Scientist: The target is an HD domain-containing protein from Chloroflexota, possibly just one domain of it: MIQGKKRDPDTMRAYEAVMASELAEVDKVKEAFKLVTDFFLLHSEHEIEVLRAMSDRENLVKEQIKASTIRSMQGILADAYRQATGRKAWDE
The binder is a nanobody, and this starting design is the first baseline: EVQLVESGGGLVQAGGSLRLSCAASGSIFNLFIMGWYRQAPGKQRVVVASIFSDGSTAYSNSVKGRFTISRDNAKNTVYLQMNSLKPEDTAVYYCWLYLRSGRSYWGQGTQVTVSS

Here is the predicted structure of the unmutated complex.
Amino acid sequence: MIQGKKRDPDTMRAYEAVMASELAEVDKVKEAFKLVTDFFLLHSEHEIEVLRAMSDRENLVKEQIKASTIRSMQGILADAYRQATGRKAWDE
Amino acid sequence: EVQLVESGGGLVQAGGSLRLSCAASGSIFNLFIMGWYRQAPGKQRVVVASIFSDGSTAYSNSVKGRFTISRDNAKNTVYLQMNSLKPEDTAVYYCWLYLRSGRSYWGQGTQVTVSS
Repeated sequence: MIQGKKRDPDTMRAYEAVMASELAEVDKVKEAFKLVTDFFLLHSEHEIEVLRAMSDRENLVKEQIKASTIRSMQGILADAYRQATGRKAWDE
Repeated sequence: EVQLVESGGGLVQAGGSLRLSCAASGSIFNLFIMGWYRQAPGKQRVVVASIFSDGSTAYSNSVKGRFTISRDNAKNTVYLQMNSLKPEDTAVYYCWLYLRSGRSYWGQGTQVTVSS
């Protein structure tokens, strides 16, 4: 599942650059997580637009919960990263 | 919208040096990665070197110790110093830029030809 989402060429290039870099290992993990989950969010936000246009309310709610859950997990990682390193995980 | 303009390519003899430049202009917000890729005839476009917003770098094994990537943050420009060039380095070199928003951009490419 994650492998299929990582097939986006731009996400894959950024991921490979992160893994091949001299970034600290904790920063590689943090950046790789953000890259992959941001791609999932982009896909999910697109599906929300489609489902809203089709008036498919049941699947719209399911997709909104999925996107909200991904954002919550990003927040959990950002908090853990800040506690462990003293730095912000990402500038937003 | 971001535009990338490469320069510095050309013909050079083996053992020589070239310096590539890539100037980025436009709406550059939250730049994360700039880098160089190359594509030899009949081959896939592959990574050469990357530089991150914090100054960290990555190099392919084939260019380590010979090529150096650097950047000028004030000019949004990335450089690739290529030393000890080999015929195997002959390729079109592409500048690549990736923003934290997930958007990425390619330059048009500059030809590097290394004669034996």
Where does it sit on the target?

Colleague: In the model it lies along helical residues of the target, from Asp10 to Ala20 and on to Glu31 and Leu35, and over the loop at Ser21, Glu22 and Leu23. From the binder, CDR1 brings Phe32, against the target's Val18 and Glu31, and Ile33, against Ala14. CDR2 covers the loop with Phe52, Ser56, Thr57 and Ala58. CDR3 supplies Trp96, Tyr98, Arg100 and Ser104, while framework residues Tyr37 and Trp106 rest on the target's Arg13. Binder numbers simply count along the chain, not by an antibody scheme. Every structure here, and every verdict on binding, comes from computation; nothing has been tested at the bench.

Scientist: Start in CDR3, with Y98F. What does losing only a hydroxyl do?

Colleague: The variant is predicted to bind better, so Phe98 joins the baseline. Tyr98 lies against the target's Asp10, Ala14 and Leu35, and Phe98 touches the same three. The contacts therefore don't show where the gain comes from. One possible reason is that the hydroxyl has no hydrogen-bond partner in the model, so burying it brings a cost and no return.

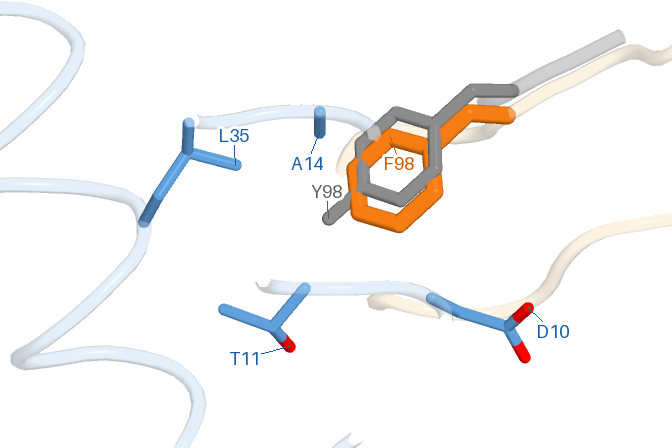
Y98F, with the old side chain in gray, the new one in orange and the target's Asp10, Thr11, Ala14 and Leu35 in blue. Only one of the repeated predictions is pictured each time, with dashes for its possible hydrogen bonds; the text goes by what most predictions agree on, which may be fewer bonds.

Scientist: Two positions earlier in the same loop is Trp96. How does W96V fare?

Colleague: It is predicted to be badly damaging, and the baseline keeps Trp96. That tryptophan spreads over the target's Arg13 and Ala14. For Val96 the model offers no placement worth trusting, so its contacts can't be read. Valine is much smaller and not aromatic, so it probably can't cover the same surface.

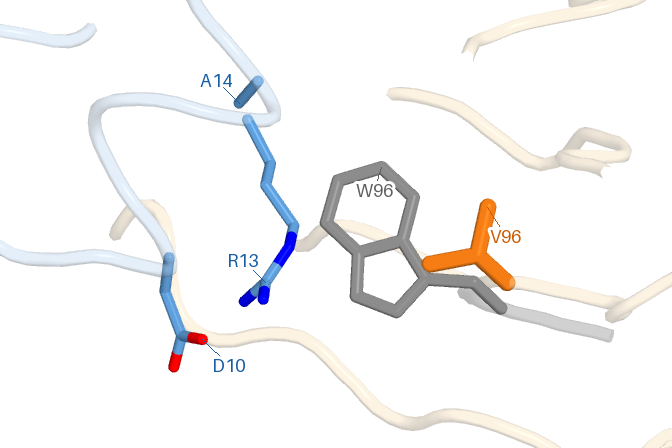
W96V beside the target's Asp10, Arg13 and Ala14.

Scientist: Now CDR2, which faces the target's loop. What about S56G?

Colleague: This variant is predicted to bind more weakly, so Ser56 stays. Ser56 rests on the target's Leu23, whereas Gly56 has only a marginal contact there. Phe98 picks up a contact with the target's Thr11, but that doesn't rescue the prediction. Glycine has no side chain to offer Leu23, which is the likely reason for the loss.

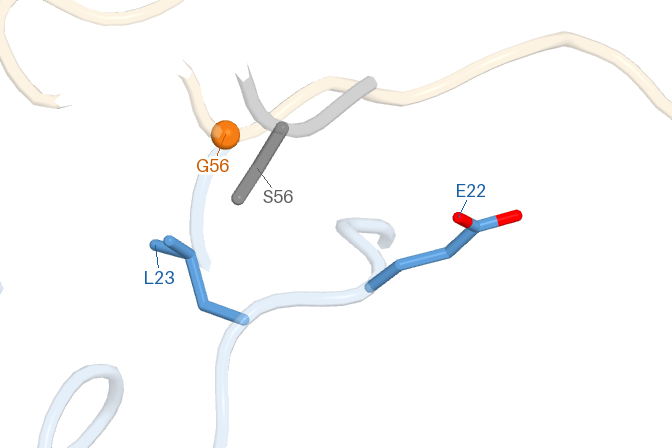
S56G beside the target's Glu22 and Leu23.

Scientist: Ala58 is at the far end of CDR2. What if it becomes polar and somewhat larger, as in A58N?

Colleague: The modelled interface deteriorates sharply, and the edit is not carried forward. Ala58 sits against the target's Ala20 and Ser21. Asn58 has no reliable modelled position, so what it would touch is unknown. Perhaps there is little room beside those two small residues for anything bigger than alanine.

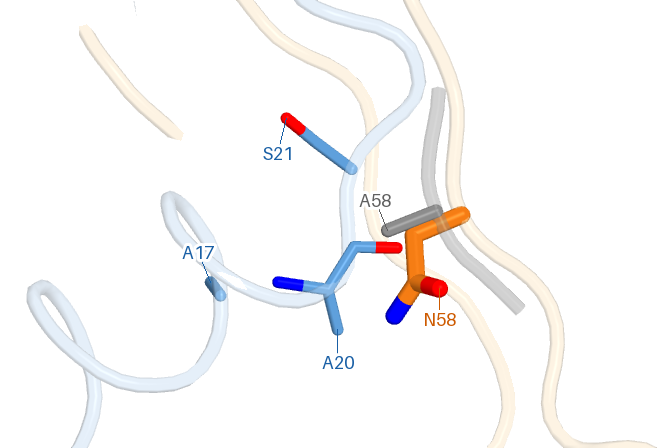
A58N beside the target's Ala17, Ala20 and Ser21.

Scientist: Would a large aromatic at the same place behave differently? Take A58W.

Colleague: It also scores far below the baseline, which keeps Ala58. Once more the small contact with the target's Ala20 and Ser21 is replaced by a side chain the model can't place with confidence. Tryptophan is far bulkier than asparagine and much less polar, so the two results together point to size rather than polarity as the shared problem.

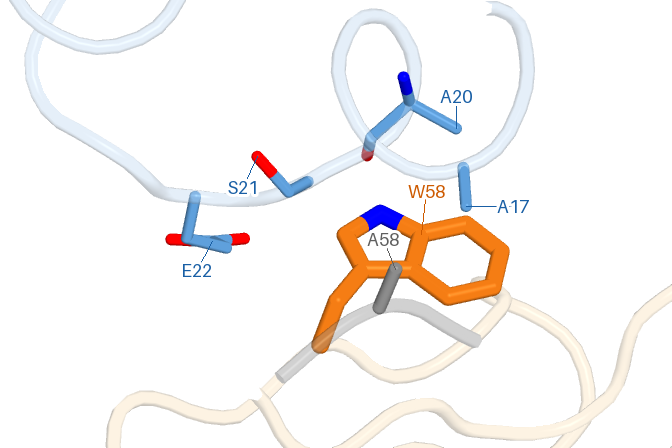
A58W beside the target's Ala17, Ala20, Ser21 and Glu22.

Scientist: Next door is Thr57. What does T57F do?

Colleague: It is predicted to be tolerated, with no real change in binding, so the baseline keeps Thr57. The residue's main link to the target is a hydrogen bond between its backbone and that of Glu22. Phe57 keeps that bond and lays its ring against Glu22 as well. The extra contact earns nothing in the prediction, perhaps because a charged residue is a poor partner for a greasy ring.

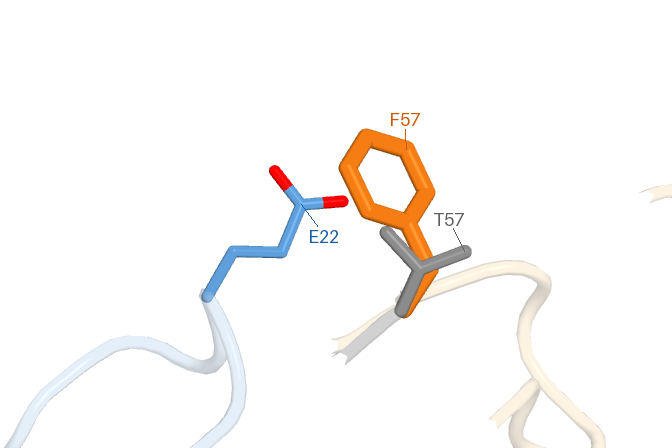
T57F beside the target's Glu22.

Scientist: Back to position 58 with A58Y, an aromatic that carries a hydroxyl.

Colleague: That variant is predicted to bind worse, though the drop is smaller than with Asn58 or Trp58. Ala58 remains in the baseline. Tyr58, too, lacks a dependable pose against the target's Ala20 and Ser21. All three replacements are larger than alanine and all three lose, which supports a tight fit. The loss doesn't simply grow with size, however, since asparagine is smaller than tyrosine and fares worse.

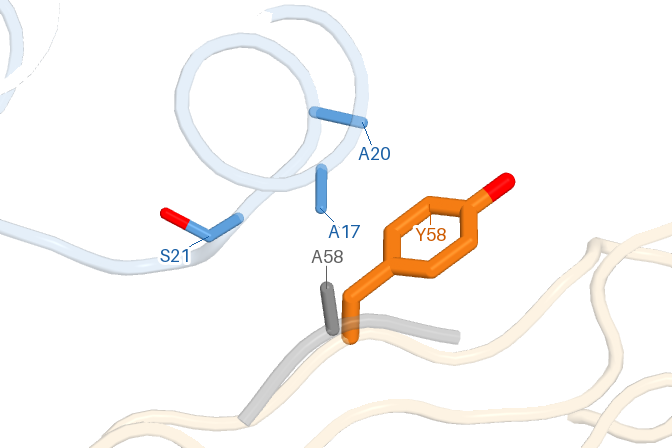
A58Y beside the target's Ala17, Ala20 and Ser21.

Scientist: Gly102, late in CDR3, has no side chain at all. What happens with G102L?

Colleague: The modelled interface improves, and Leu102 enters the baseline. Gly102 makes no steady contact with the target, while Leu102 reaches Asp38 and Phe39 on a helix. Phe52 loses its contact with the target's Leu23 in this model, yet the variant still comes out ahead. A plausible reason is that leucine gives Phe39 a greasy partner where there was none.

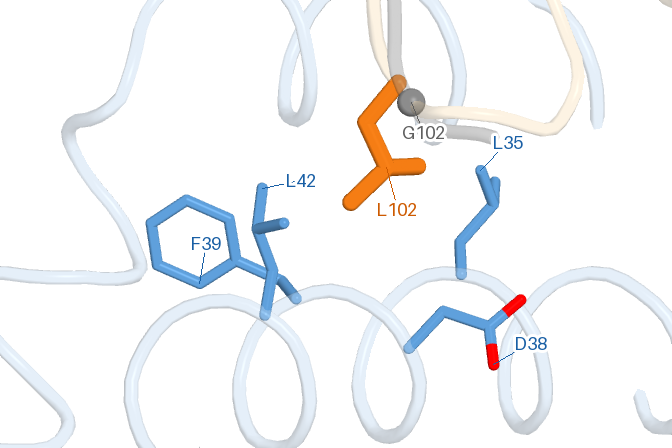
G102L beside the target's Leu35, Asp38, Phe39 and Leu42.

Scientist: Asp54 is in CDR2, near the target's loop. What about D54N, which removes the charge and keeps much the same size?

Colleague: It is predicted to be advantageous, so Asn54 is carried forward. The local contacts hardly explain it: both Asp54 and Asn54 only graze the target's Leu23. Elsewhere, Trp96 gains a hydrogen bond to the target's Asp10. The target has acidic residues at this site, Glu22 and Glu31 among them, so shedding a negative charge may ease repulsion, but that is a guess.

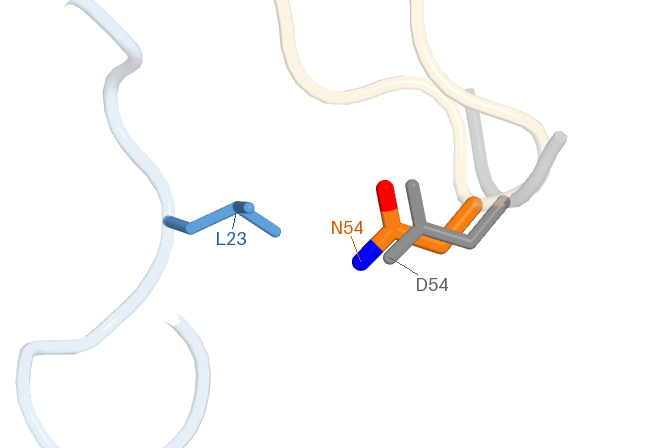
D54N beside the target's Leu23.

Scientist: With asparagine there now, does a big aromatic add anything? Consider N54Y.

Colleague: It scores level with the baseline, which keeps Asn54. Where Asn54 only grazes the target's Leu23, Tyr54 makes a proper contact, and still the prediction doesn't move. Tyrosine is uncharged as well, so the result fits the idea that losing the negative charge matters more here than filling space.

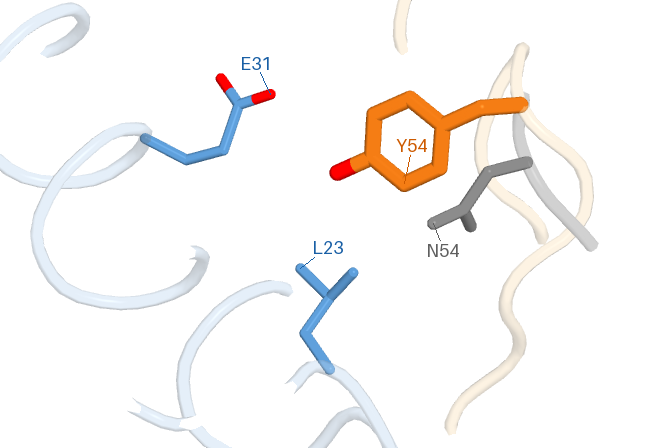
N54Y beside the target's Leu23 and Glu31.

Scientist: Ser104 is at the end of CDR3, by the target's Asp10. How about S104N?

Colleague: No meaningful change is predicted, and Ser104 stays. Both residues touch Asp10 and hydrogen-bond to it. With Asn104, though, Trp96 loses its own hydrogen bond and packing to Asp10. Either polar side chain seems able to satisfy that acid, which may be why the swap is neutral.

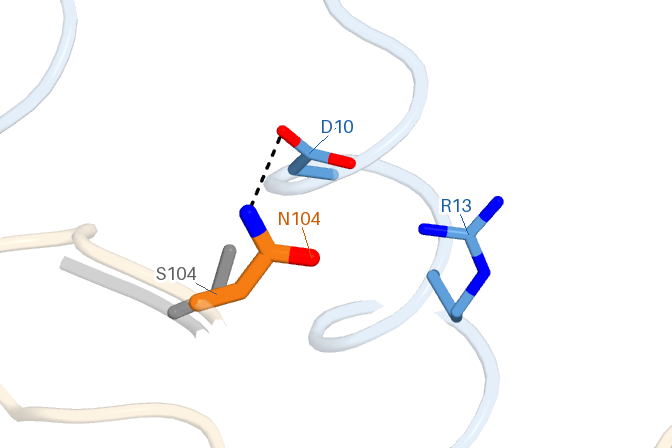
S104N beside the target's Asp10 and Arg13.

Scientist: Return to Leu102. Is a longer, more flexible side chain any different, as in L102M?

Colleague: The edit is predicted to be neutral, so Leu102 stays. In the current baseline Leu102 touches the target's Asp38, Phe39 and Leu42. Met102 keeps all of those and adds Thr11 and Leu35, while Phe98 gives up its contact with Thr11. The wider reach brings no predicted benefit, and the likeliest reading is that both side chains are greasy enough to do the same job.

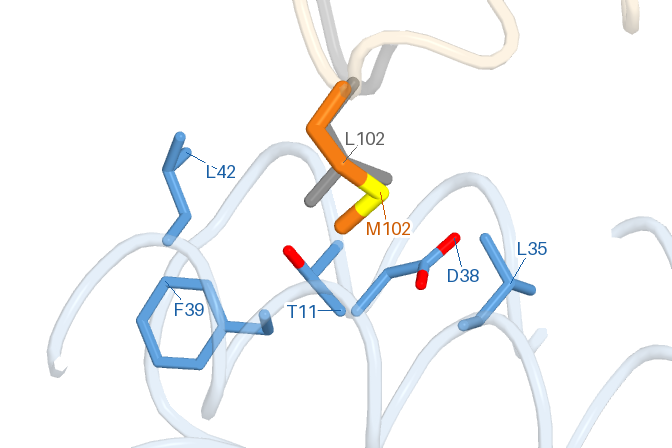
L102M beside the target's Thr11, Leu35, Asp38, Phe39 and Leu42.

Scientist: Arg100 is the binder's charged residue in the middle of CDR3. What does R100L do?

Colleague: The variant is predicted to bind far more weakly, and Arg100 remains. It forms a salt bridge with the target's Glu31. Leu100 has no charge to offer, and the model can't settle on a position for it. Leaving Glu31 without its partner is the probable cause.

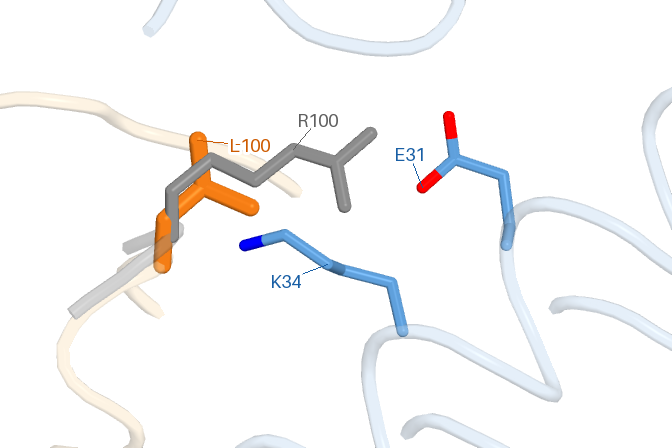
R100L beside the target's Glu31 and Lys34.

Scientist: And Phe98, does it need to be aromatic? Try F98L.

Colleague: Apparently not: the prediction stays about where it was, and the baseline keeps Phe98. Phe98 packs against the target's Asp10, Thr11, Ala14 and Leu35, whereas Leu98 has only faint contact with Asp10 and Ala14. Phe32 also loses Val18 and Leu35. So much lost contact would suggest a penalty, and the contacts don't explain why none appears.

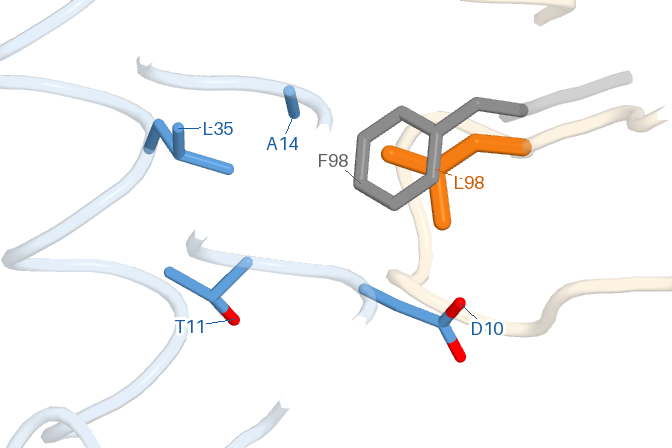
F98L beside the target's Asp10, Thr11, Ala14 and Leu35.

Scientist: What about a rigid residue at 102, with L102P?

Colleague: It is predicted to perform on a par with the baseline, where Leu102 stays. Pro102 still touches the target's Asp38 and Leu42 but drops Phe39. Trp96 loses its contacts with Asp10, and Phe98 loses Thr11. Proline is also nonpolar, which may be enough at this position, although the contacts lost elsewhere leave the even result partly unexplained.

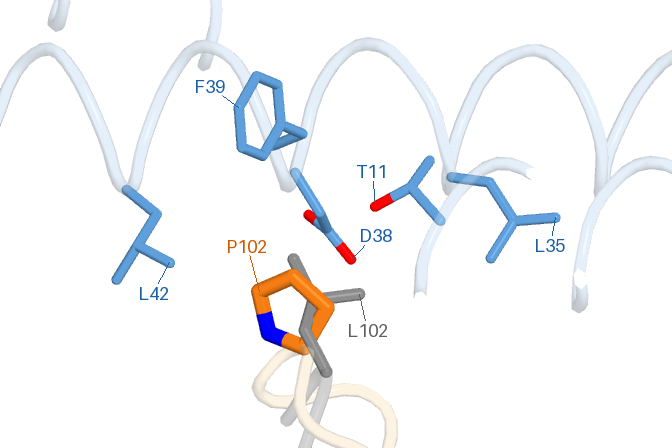
L102P beside the target's Thr11, Leu35, Asp38, Phe39 and Leu42.

Scientist: In CDR2, Phe52 covers much of the target's loop. What does F52L change?

Colleague: The variant is predicted to bind better, and Leu52 replaces Phe52 in the baseline. Phe52 touches the target's Ala17, Val18, Ser21 and Leu23; Leu52 keeps only Ser21 and Leu23. Ile33 takes up Ala17, while Ala58 loses Ser21. The smaller side chain may let its neighbours settle closer, but the contacts alone don't account for the gain.

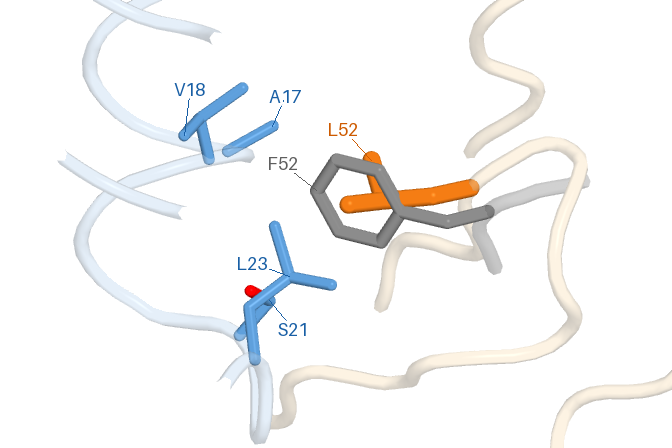
F52L beside the target's Ala17, Val18, Ser21 and Leu23.

Scientist: Which design is the overall best, then?

Colleague: The one that now carries Y98F + G102L + D54N + F52L. It is predicted to bind far better than the starting design, though confidence in its modelled interface is only moderate. Its sequence is: EVQLVESGGGLVQAGGSLRLSCAASGSIFNLFIMGWYRQAPGKQRVVVASILSNGSTAYSNSVKGRFTISRDNAKNTVYLQMNSLKPEDTAVYYCWLFLRSLRSYWGQGTQVTVSS

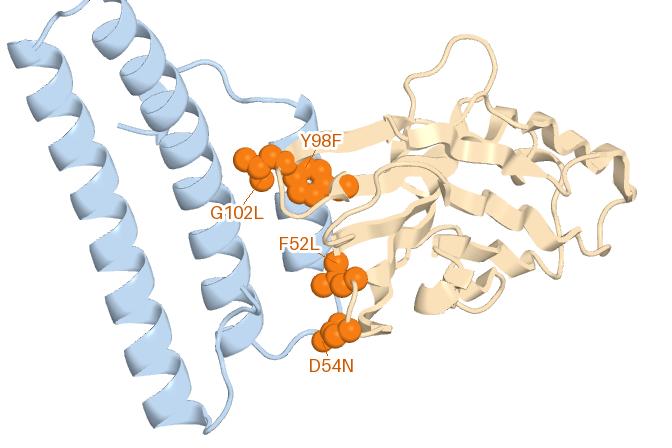
The whole complex, with the target in pale blue, the binder in pale orange and the side chains that differ from the start as orange spheres.

Scientist: What does this target want from a binder?

Colleague: The predictions favor a CDR3 that combines grease with one well-placed positive charge. Arg100 should stay to pair with the target's Glu31, since leucine there is heavily penalized. Trp96 should stay large and aromatic over Arg13 and Ala14; valine is the only substitute tried, and it fails badly. Position 98 suits a nonpolar side chain, with phenylalanine and leucine about equal and tyrosine behind phenylalanine. Position 102 wants a nonpolar side chain near Asp38 and Leu42: leucine beats glycine, and methionine or proline does as well as leucine. At 104, serine or asparagine can hydrogen-bond to Asp10.

In CDR2, the advice is to stay compact. Ala58 should remain small beside Ala20, as every larger residue tried there loses. Ser56 is better than glycine against Leu23, and leucine is better than phenylalanine at 52. Position 54 is best left without a negative charge, though the reason is uncertain. Position 57 tolerates threonine or phenylalanine, both of which keep the backbone bond to Glu22.

Phe32, Ile33, Tyr37 and Trp106 also touch the target in the model, but no edit tests them, so their importance remains open. The broader caution is that added contact is not a reliable guide: Tyr54, Phe57 and Met102 all gain some without any predicted benefit.